Designing a minibinder against a bacterial XRE family regulator

A leucine on a helix near the target's C-terminus sits at the centre of this binding site, with an isoleucine one turn away and charged residues around the edges. The target is a bacterial DNA-binding transcriptional regulator of the XRE family, possibly just one domain of it. All structures and binding outcomes here are computed predictions, with no assay behind them.

Target sequence: MFNRIALLRHDRGLSRKDLAEAVDVNPQTIGYLERGDYKPSLELALKIASVFGVQVELVFSLQPFPSITDALRRAGEQP

Starting binder, 84 residues: SPYPPYSFEDLLGRLSRKYYPPYEALARGVRSPAARHRLQDRFIDPMREDLAKVISPAVLAGILPAELRELLAEVVEYGRRQEQ

The predicted pose of the binder on its target:
């Protein structure tokens, strides 16, 4: 499972402690999640996505997240 | 999809023609990483608005500000290469 927790957290100016408090877990749990060492429950994943104000699929994926160049290239080729 | 196909190279060229000249003019006075970040931030929202004209809201919603800074860097580099 792949994730963008660290990217989104830094973009929002949130520490691991800030995010952990918002979703009611230990800061160490956030660290494990960011490294991919821990798979969240669906409920925890939805809570994390809610903190960031995005759909859960933008935070967690079974596939690697594409680079912006790859995403834009694919978008232009597939109407 | 109501969005017509495009090549990435054409999109990059269009963005570069719009954003490279004003970016380079302002970047000449930038001497620190912090100042560069602030300069880039001025281009993020306008470039997102342009992308909204050619890609779906679902694709656009998946693009983070940090990724738009990465795209801006590609846009600028493309412009520099066209002048060489």
């Amino acid at each position: 499972m792949f994730n963008r927790i660290a990217l989104l957290r830094h973009d929002r100016g949130l520490s691991r402690k800030d995010l952990a408090e918002a979703v009611d877990v230990n800061p160490q749990t956030i660290g494990y999640l960011e490294r991919g060492d821990y798979k969240p429950s669906l409920e925890l994943a939805l809570k994390i996505a809610s903190v960031f104000g995005v759909q859960v699929e933008l935070v967690f994926s079974l596939q690697p997240f594409p680079s912006i160049t790859d995403a834009l290239r694919r978008a232009g080729e597939q109407p | 999809s109501p969005y017509p196909p495009y090549s990435f190279e054409d999109l990059l060229g269009r963005l570069s023609r719009k954003y490279y000249p004003p970016y380079e003019a302002l970047a000449r006075g930038v001497r620190s990483p912090a100042a560069r970040h602030r300069l880039q931030d001025r281009f993020i929202d306008p470039m997102r608005e342009d992308l909204a004209k050619v890609i779906s809201p679902a694709v656009l919603a998946g693009i983070l500000p940090a990724e738009l800074r990465e795209l801006l860097a590609e846009v600028v580099e493309y412009g520099r290469r066209q002048e060489q």

That central leucine is the target's Leu72. Each step changes the binder and compares it with the reference, the best design so far, which is initially the starting sequence.

We begin with Glu67 to Met in the binder's fourth helix. The glutamate forms a salt bridge with target Arg4 and rests against target Ile68. It would seem that the change leaves predicted affinity where it was. Methionine keeps the Ile68 contact and loses the bridge, so perhaps its hydrophobic surface compensates. The reference stays.

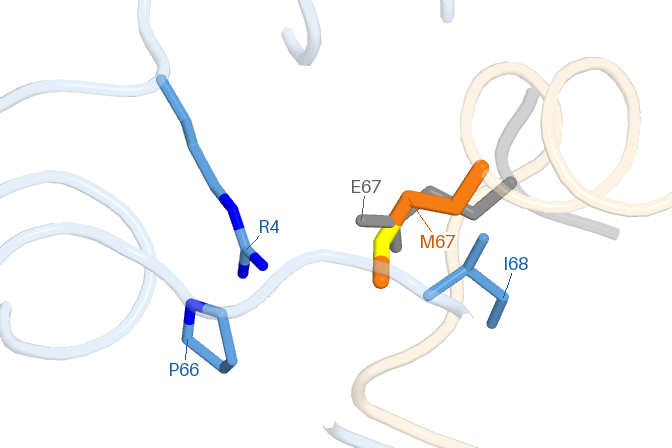
Glu67 to Met beside target Arg4, Pro66 and Ile68, with the old side chain gray, the new one orange and target residues blue. Dashes in these pictures mark polar contacts in a single prediction; the discussion ignores those that don't recur across predictions.

Next comes Arg31 to Glu, at a binder loop position with no steady target contact. The variant keeps its predicted affinity. Glutamate makes no steady contact either, which probably explains why reversing the charge matters so little. It is not carried forward.

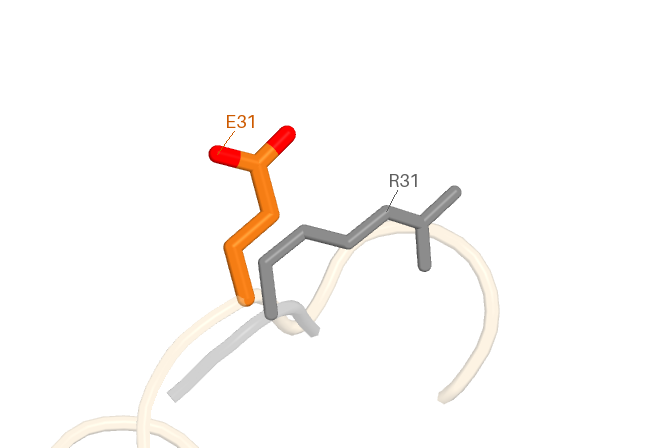
Arg31 to Glu, with the old binder laid onto the new pose and no target residue close enough to draw.

Binder Ala66, in the fourth helix, lies against target Leu7. Under Ala66 to Ile, computed affinity holds steady. Isoleucine touches the same leucine, so the extra bulk apparently fits without adding anything useful. Alanine stays.

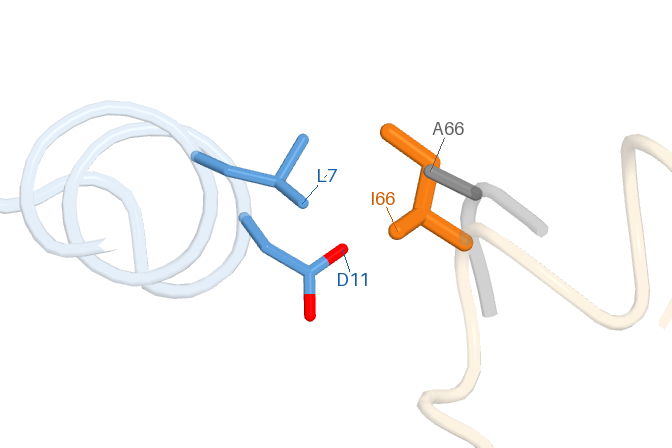
Ala66 to Ile near target Leu7 and Asp11.

Now take Pro5 to Arg together with Glu67 to Asp. The binder's loop proline only grazes target Gly76, while Glu67 contacts target Arg4 and Ile68. The pair greatly strengthens predicted binding and becomes the reference. Arg5 hydrogen-bonds to the backbone of target Glu77 and lies against Pro79, and Asp67 retains the glutamate's salt bridge and packing. A long hydrogen-bond donor plausibly suits the target's tail, though this step cannot divide the credit.

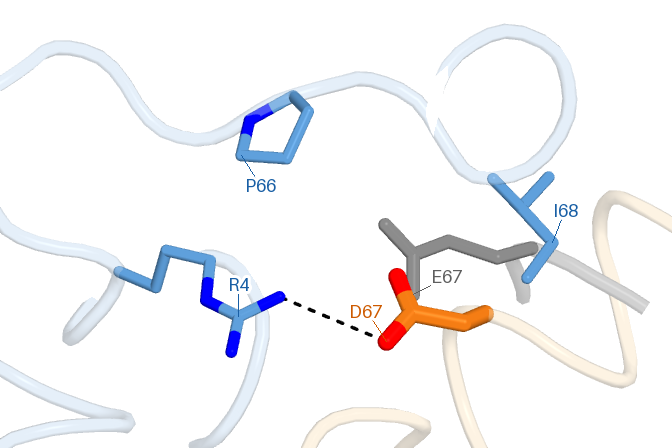
Glu67 to Asp near target Arg4, Pro66 and Ile68.

Arg5 to Thr replaces the binder side chain that reaches target Glu77 and Pro79. What this does, basically, is reduce predicted binding, so Arg5 stays. Threonine merely brushes Gly76 and Glu77, and is probably too short to hold the tail. Elsewhere, binder Glu74 gains a hydrogen bond to target Thr69, and binder Ala66 loses a contact with target Asp11.

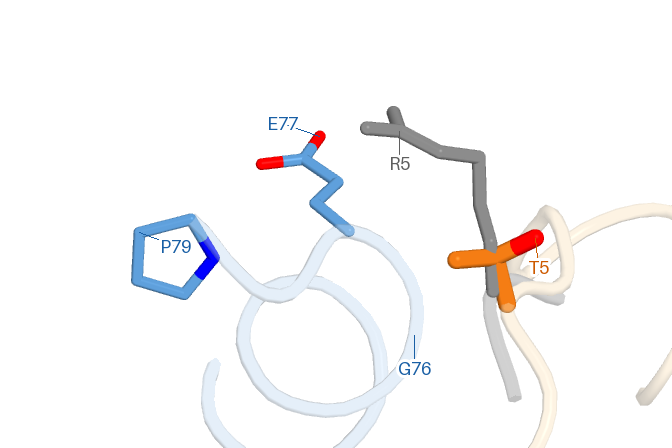
Arg5 to Thr near target Gly76, Glu77 and Pro79.

The next step combines Ser1 to Gly with Gly29 to Arg. Binder Ser1 hydrogen-bonds to the backbone of target Pro79, while Gly29, in the first helix, has no steady contact. The model suggests that the pair leaves affinity lower, and neither is kept. Gly1 hardly reaches Pro79, and Arg29 finds no steady partner. The lost hydrogen bond may be responsible, but an effect of Arg29 cannot be excluded.

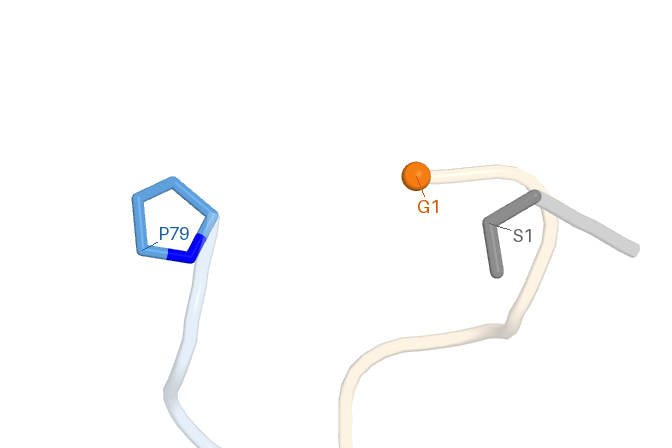
Ser1 to Gly beside target Pro79.

Tyr6 to Phe removes a hydroxyl from the binder's opening loop. The tyrosine lies against target Leu72, Ala75 and Gly76 and hydrogen-bonds to the backbone of Leu72 and Gly76. The Phe6 variant keeps its modelled affinity. It loses the Leu72 contacts but still covers Ala75 and Gly76, with the backbone-to-backbone bond to Gly76 intact. The hydroxyl therefore looks dispensable. The reference is unchanged.

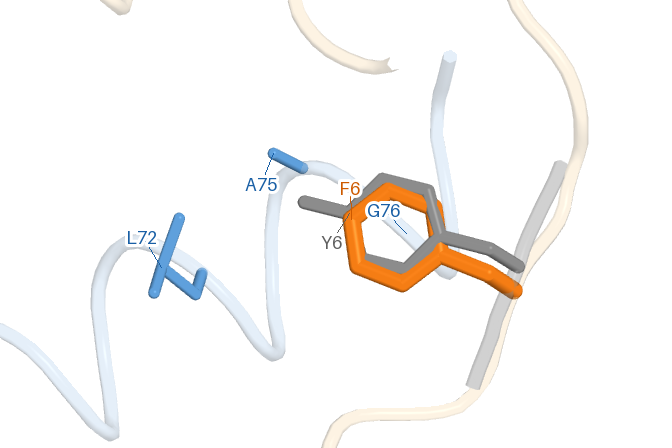
Tyr6 to Phe near target Leu72, Ala75 and Gly76.

Binder Glu74, in the fourth helix, only skims target Thr69. Under Glu74 to Asp, predicted affinity goes down, and the change is dropped. Aspartate gains a hydrogen bond to Thr69, while binder Ala66 loses touch with target Asp11. Aspartate's lower preference for helices may contribute, but the contacts give no clear explanation.

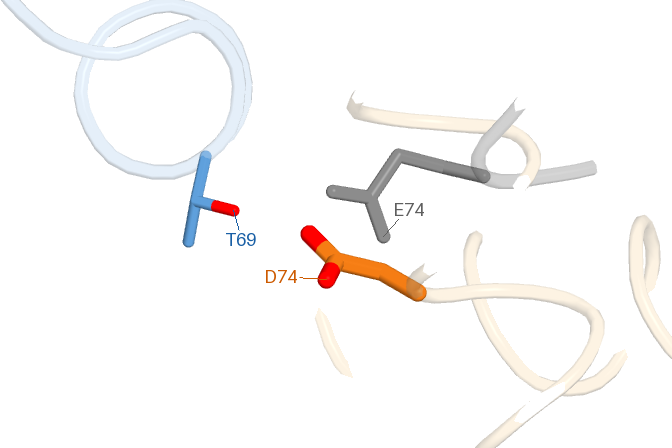
Glu74 to Asp beside target Thr69.

Arg5 to Ser returns to the binder residue that holds target Glu77 and Pro79. The change weakens predicted binding and is discarded. Serine just grazes Gly76, binder Tyr6 stops packing against target Leu72, and Ala66 again loses target Asp11. As with threonine, a short hydroxyl side chain seems to lack the necessary reach.

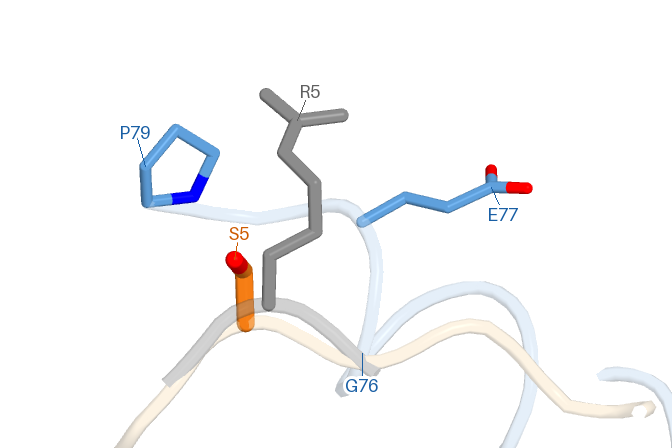
Arg5 to Ser near target Gly76, Glu77 and Pro79.

Consider Leu71 to Ser in the binder's fourth helix, where the leucine nestles against target Ile68 and Leu72. In the model, this reduces binding sharply, so Leu71 stays. The variant cannot be placed on the target with confidence, leaving no reliable contacts to read. A polar hydroxyl is probably a poor partner for these hydrophobic side chains.

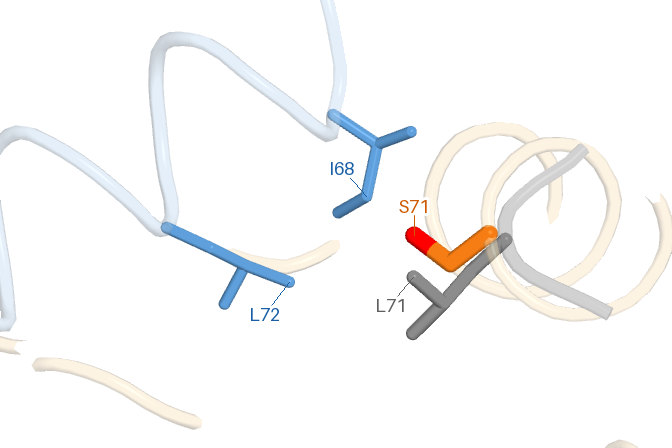
Leu71 to Ser near target Ile68 and Leu72, with the variant laid onto the earlier design's pose.

Tyr6 to His comes paired with Ala61 to Ile. Binder Tyr6 covers target Leu72, Ala75 and Gly76, and Ala61, in the third helix, brushes target Leu58. It would seem that the pair leaves predicted affinity far lower, and both are dropped. No dependable pose emerges. Histidine may be too polar, or branched isoleucine may disturb its helix, and we cannot tell which.

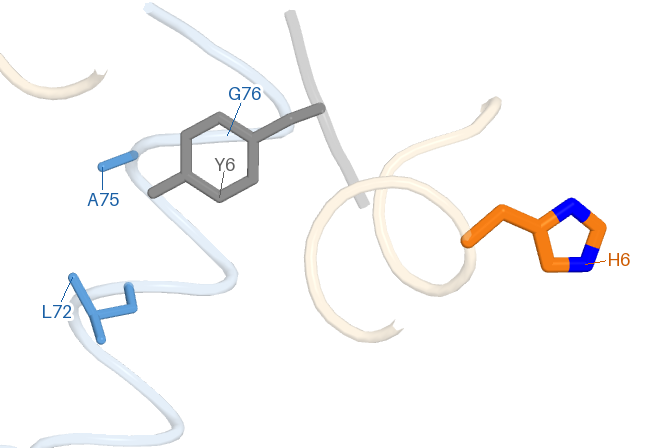
Tyr6 to His near target Leu72, Ala75 and Gly76, with the variant laid onto the earlier design's pose.

Now Tyr6 to Phe joins Phe8 to Leu. Binder Tyr6 has the contacts just described, and Phe8, in the first helix, presses on target Thr69, Leu72 and Arg73. This variant gains predicted affinity and becomes the reference. Phe6 behaves as before, and binder Leu8 keeps Thr69 and Arg73 but releases Leu72. Binder Leu11 now reaches Leu72, and Glu74 settles against Thr69. Since Phe6 alone is neutral, the gain probably comes from the smaller residue at position 8 letting its neighbours close in, perhaps with help from Phe6.

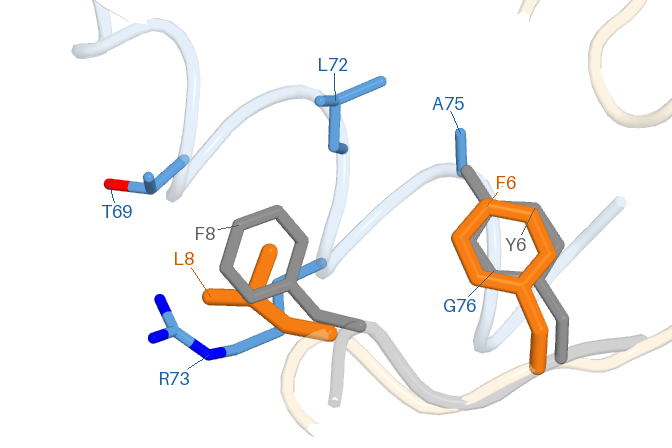
Tyr6 to Phe and Phe8 to Leu near target Thr69, Leu72, Arg73, Ala75 and Gly76.

Leu71 to Asp alters the binder's contact with target Ile68 and Leu72. Under this change, computed affinity falls steeply, and the reference stands. As with serine, the model finds no trustworthy arrangement. Burying a carboxylate against hydrocarbon means stripping away its water with nothing in return, which is the likely cost.

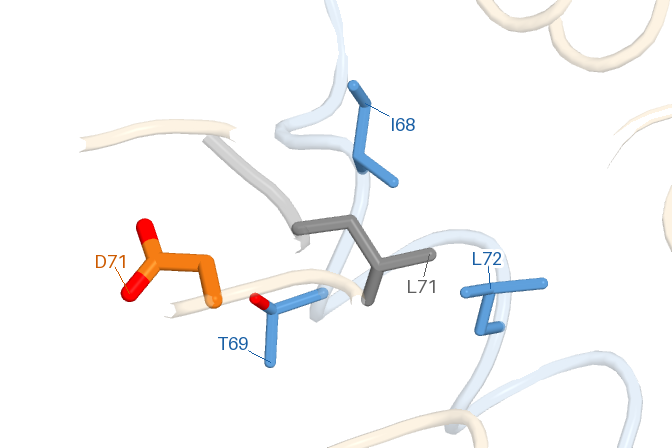
Leu71 to Asp near target Ile68, Thr69 and Leu72.

The following step pairs Ala61 to Val with Leu64 to Trp. Binder Ala61 grazes target Leu58, and Leu64, in a loop, fits against target Leu8, Val54 and Leu58. Together they greatly weaken predicted binding and are set aside. Val61 still only grazes Leu58, and Trp64 loses it while keeping the other partners. Binder Val59 and Pro65 pick up target Ala75 and Asp11 respectively, and Ala66 loses Asp11. Tryptophan may be too bulky, although this is also the second poor result involving a branched residue at 61.

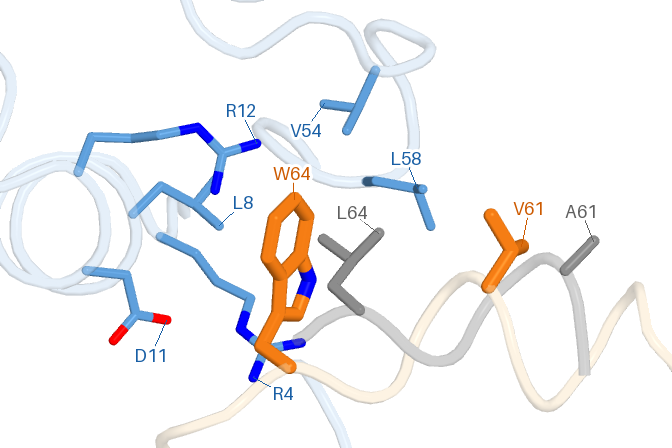
Leu64 to Trp and Ala61 to Val near target Arg4, Leu8, Asp11, Arg12, Val54 and Leu58.

Take Leu71 to Ala with Glu74 to Ser. Binder Leu71 touches target Ile68 and Leu72, and Glu74 rests on target Thr69. What the pair does, basically, is leave predicted binding as it was, so the reference stays. Ala71 keeps only Ile68, Ser74 hardly meets Thr69, and binder Leu51 and Ile55 lose target Leu72. The contacts do not explain this tolerance. Unless Ser74 compensates, the comparison with serine and aspartate at 71 suggests that being nonpolar matters more there than size.

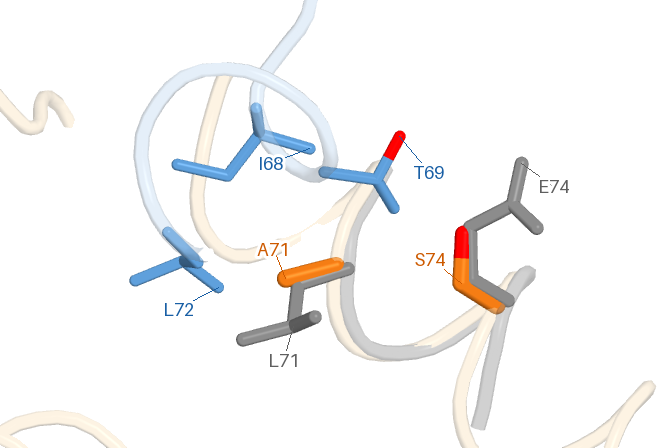
Leu71 to Ala and Glu74 to Ser near target Ile68, Thr69 and Leu72.

Leu8 to Phe arrives with Ile55 to Leu. Binder Leu8 contacts target Thr69 and Arg73, and Ile55, in a loop, contacts target Leu72. The pair appears to leave modelled affinity much lower, and neither is kept. Both new residues touch Leu72, and binder Glu9 gains a salt bridge with target Arg73. However, binder Leu51, Leu64 and Glu74 lose target Leu72, Val54 and Thr69 respectively. Crowding around Leu72 is plausible, with either change potentially to blame.

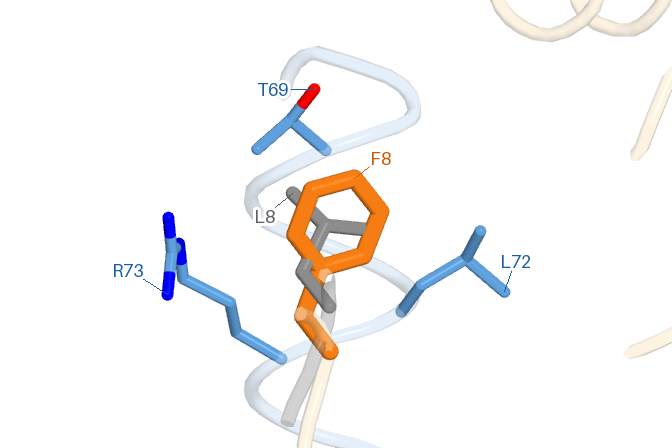
Leu8 to Phe near target Thr69, Leu72 and Arg73.

Gly62 to Arg adds a side chain in the binder's third helix, where glycine scarcely meets target Leu58. The Arg62 variant gains predicted affinity and becomes the reference. Arginine lies against Leu58, probably using its hydrocarbon stem while its charge stays in water. Replacing glycine may also steady the helix.

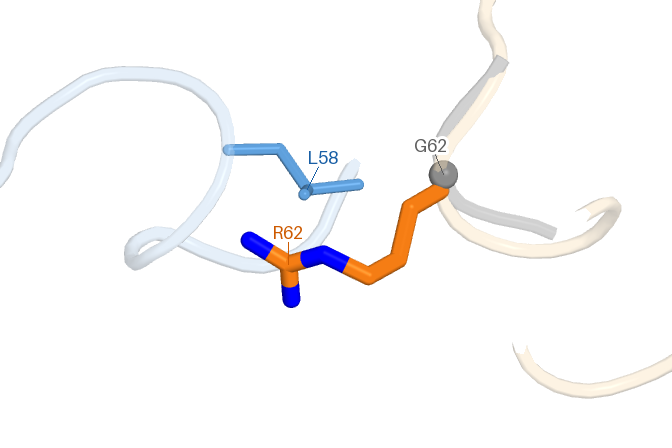
Gly62 to Arg beside target Leu58.

This is the best design overall, carrying Arg5, Phe6, Leu8, Arg62 and Asp67. Its interface is modelled with confidence, and it is predicted to bind far better than the start.

Final binder: SPYPRFSLEDLLGRLSRKYYPPYEALARGVRSPAARHRLQDRFIDPMREDLAKVISPAVLARILPADLRELLAEVVEYGRRQEQ

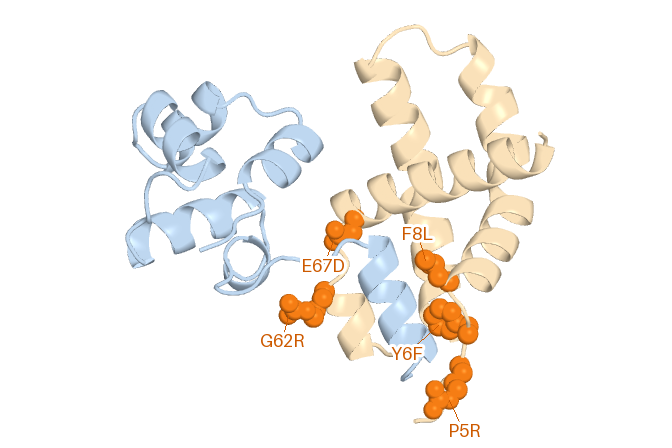
The final complex, with the target pale blue, the binder pale orange and side chains that differ from the start shown as orange spheres.

For this target, the predictions favor a hydrophobic centre. Binder Leu11, Leu51, Ile55 and Leu71 surround target Leu72, with Ile63 and Leu71 against target Ile68. Position 71 does best nonpolar, and position 8 prefers leucine to phenylalanine, at least alongside Phe6. Binder Leu64 fills a neighbouring patch at target Leu8, Val54 and Leu58.

Around the edges, the predictions favor long side chains at binder positions 5 and 62, where arginine reaches the target's tail and Leu58 respectively, and phenylalanine or tyrosine at 6. Binder Asp67 and Arg69 pair with target Arg4 and Asp11, although the bridge at 67 looks replaceable. They disfavor serine or aspartate at 71, short polar residues at 5, and aspartate at 74. Glycine at 1, arginine at 29, histidine at 6, leucine at 55, branching at 61 and tryptophan at 64 also call for caution, though each is seen only in a pair.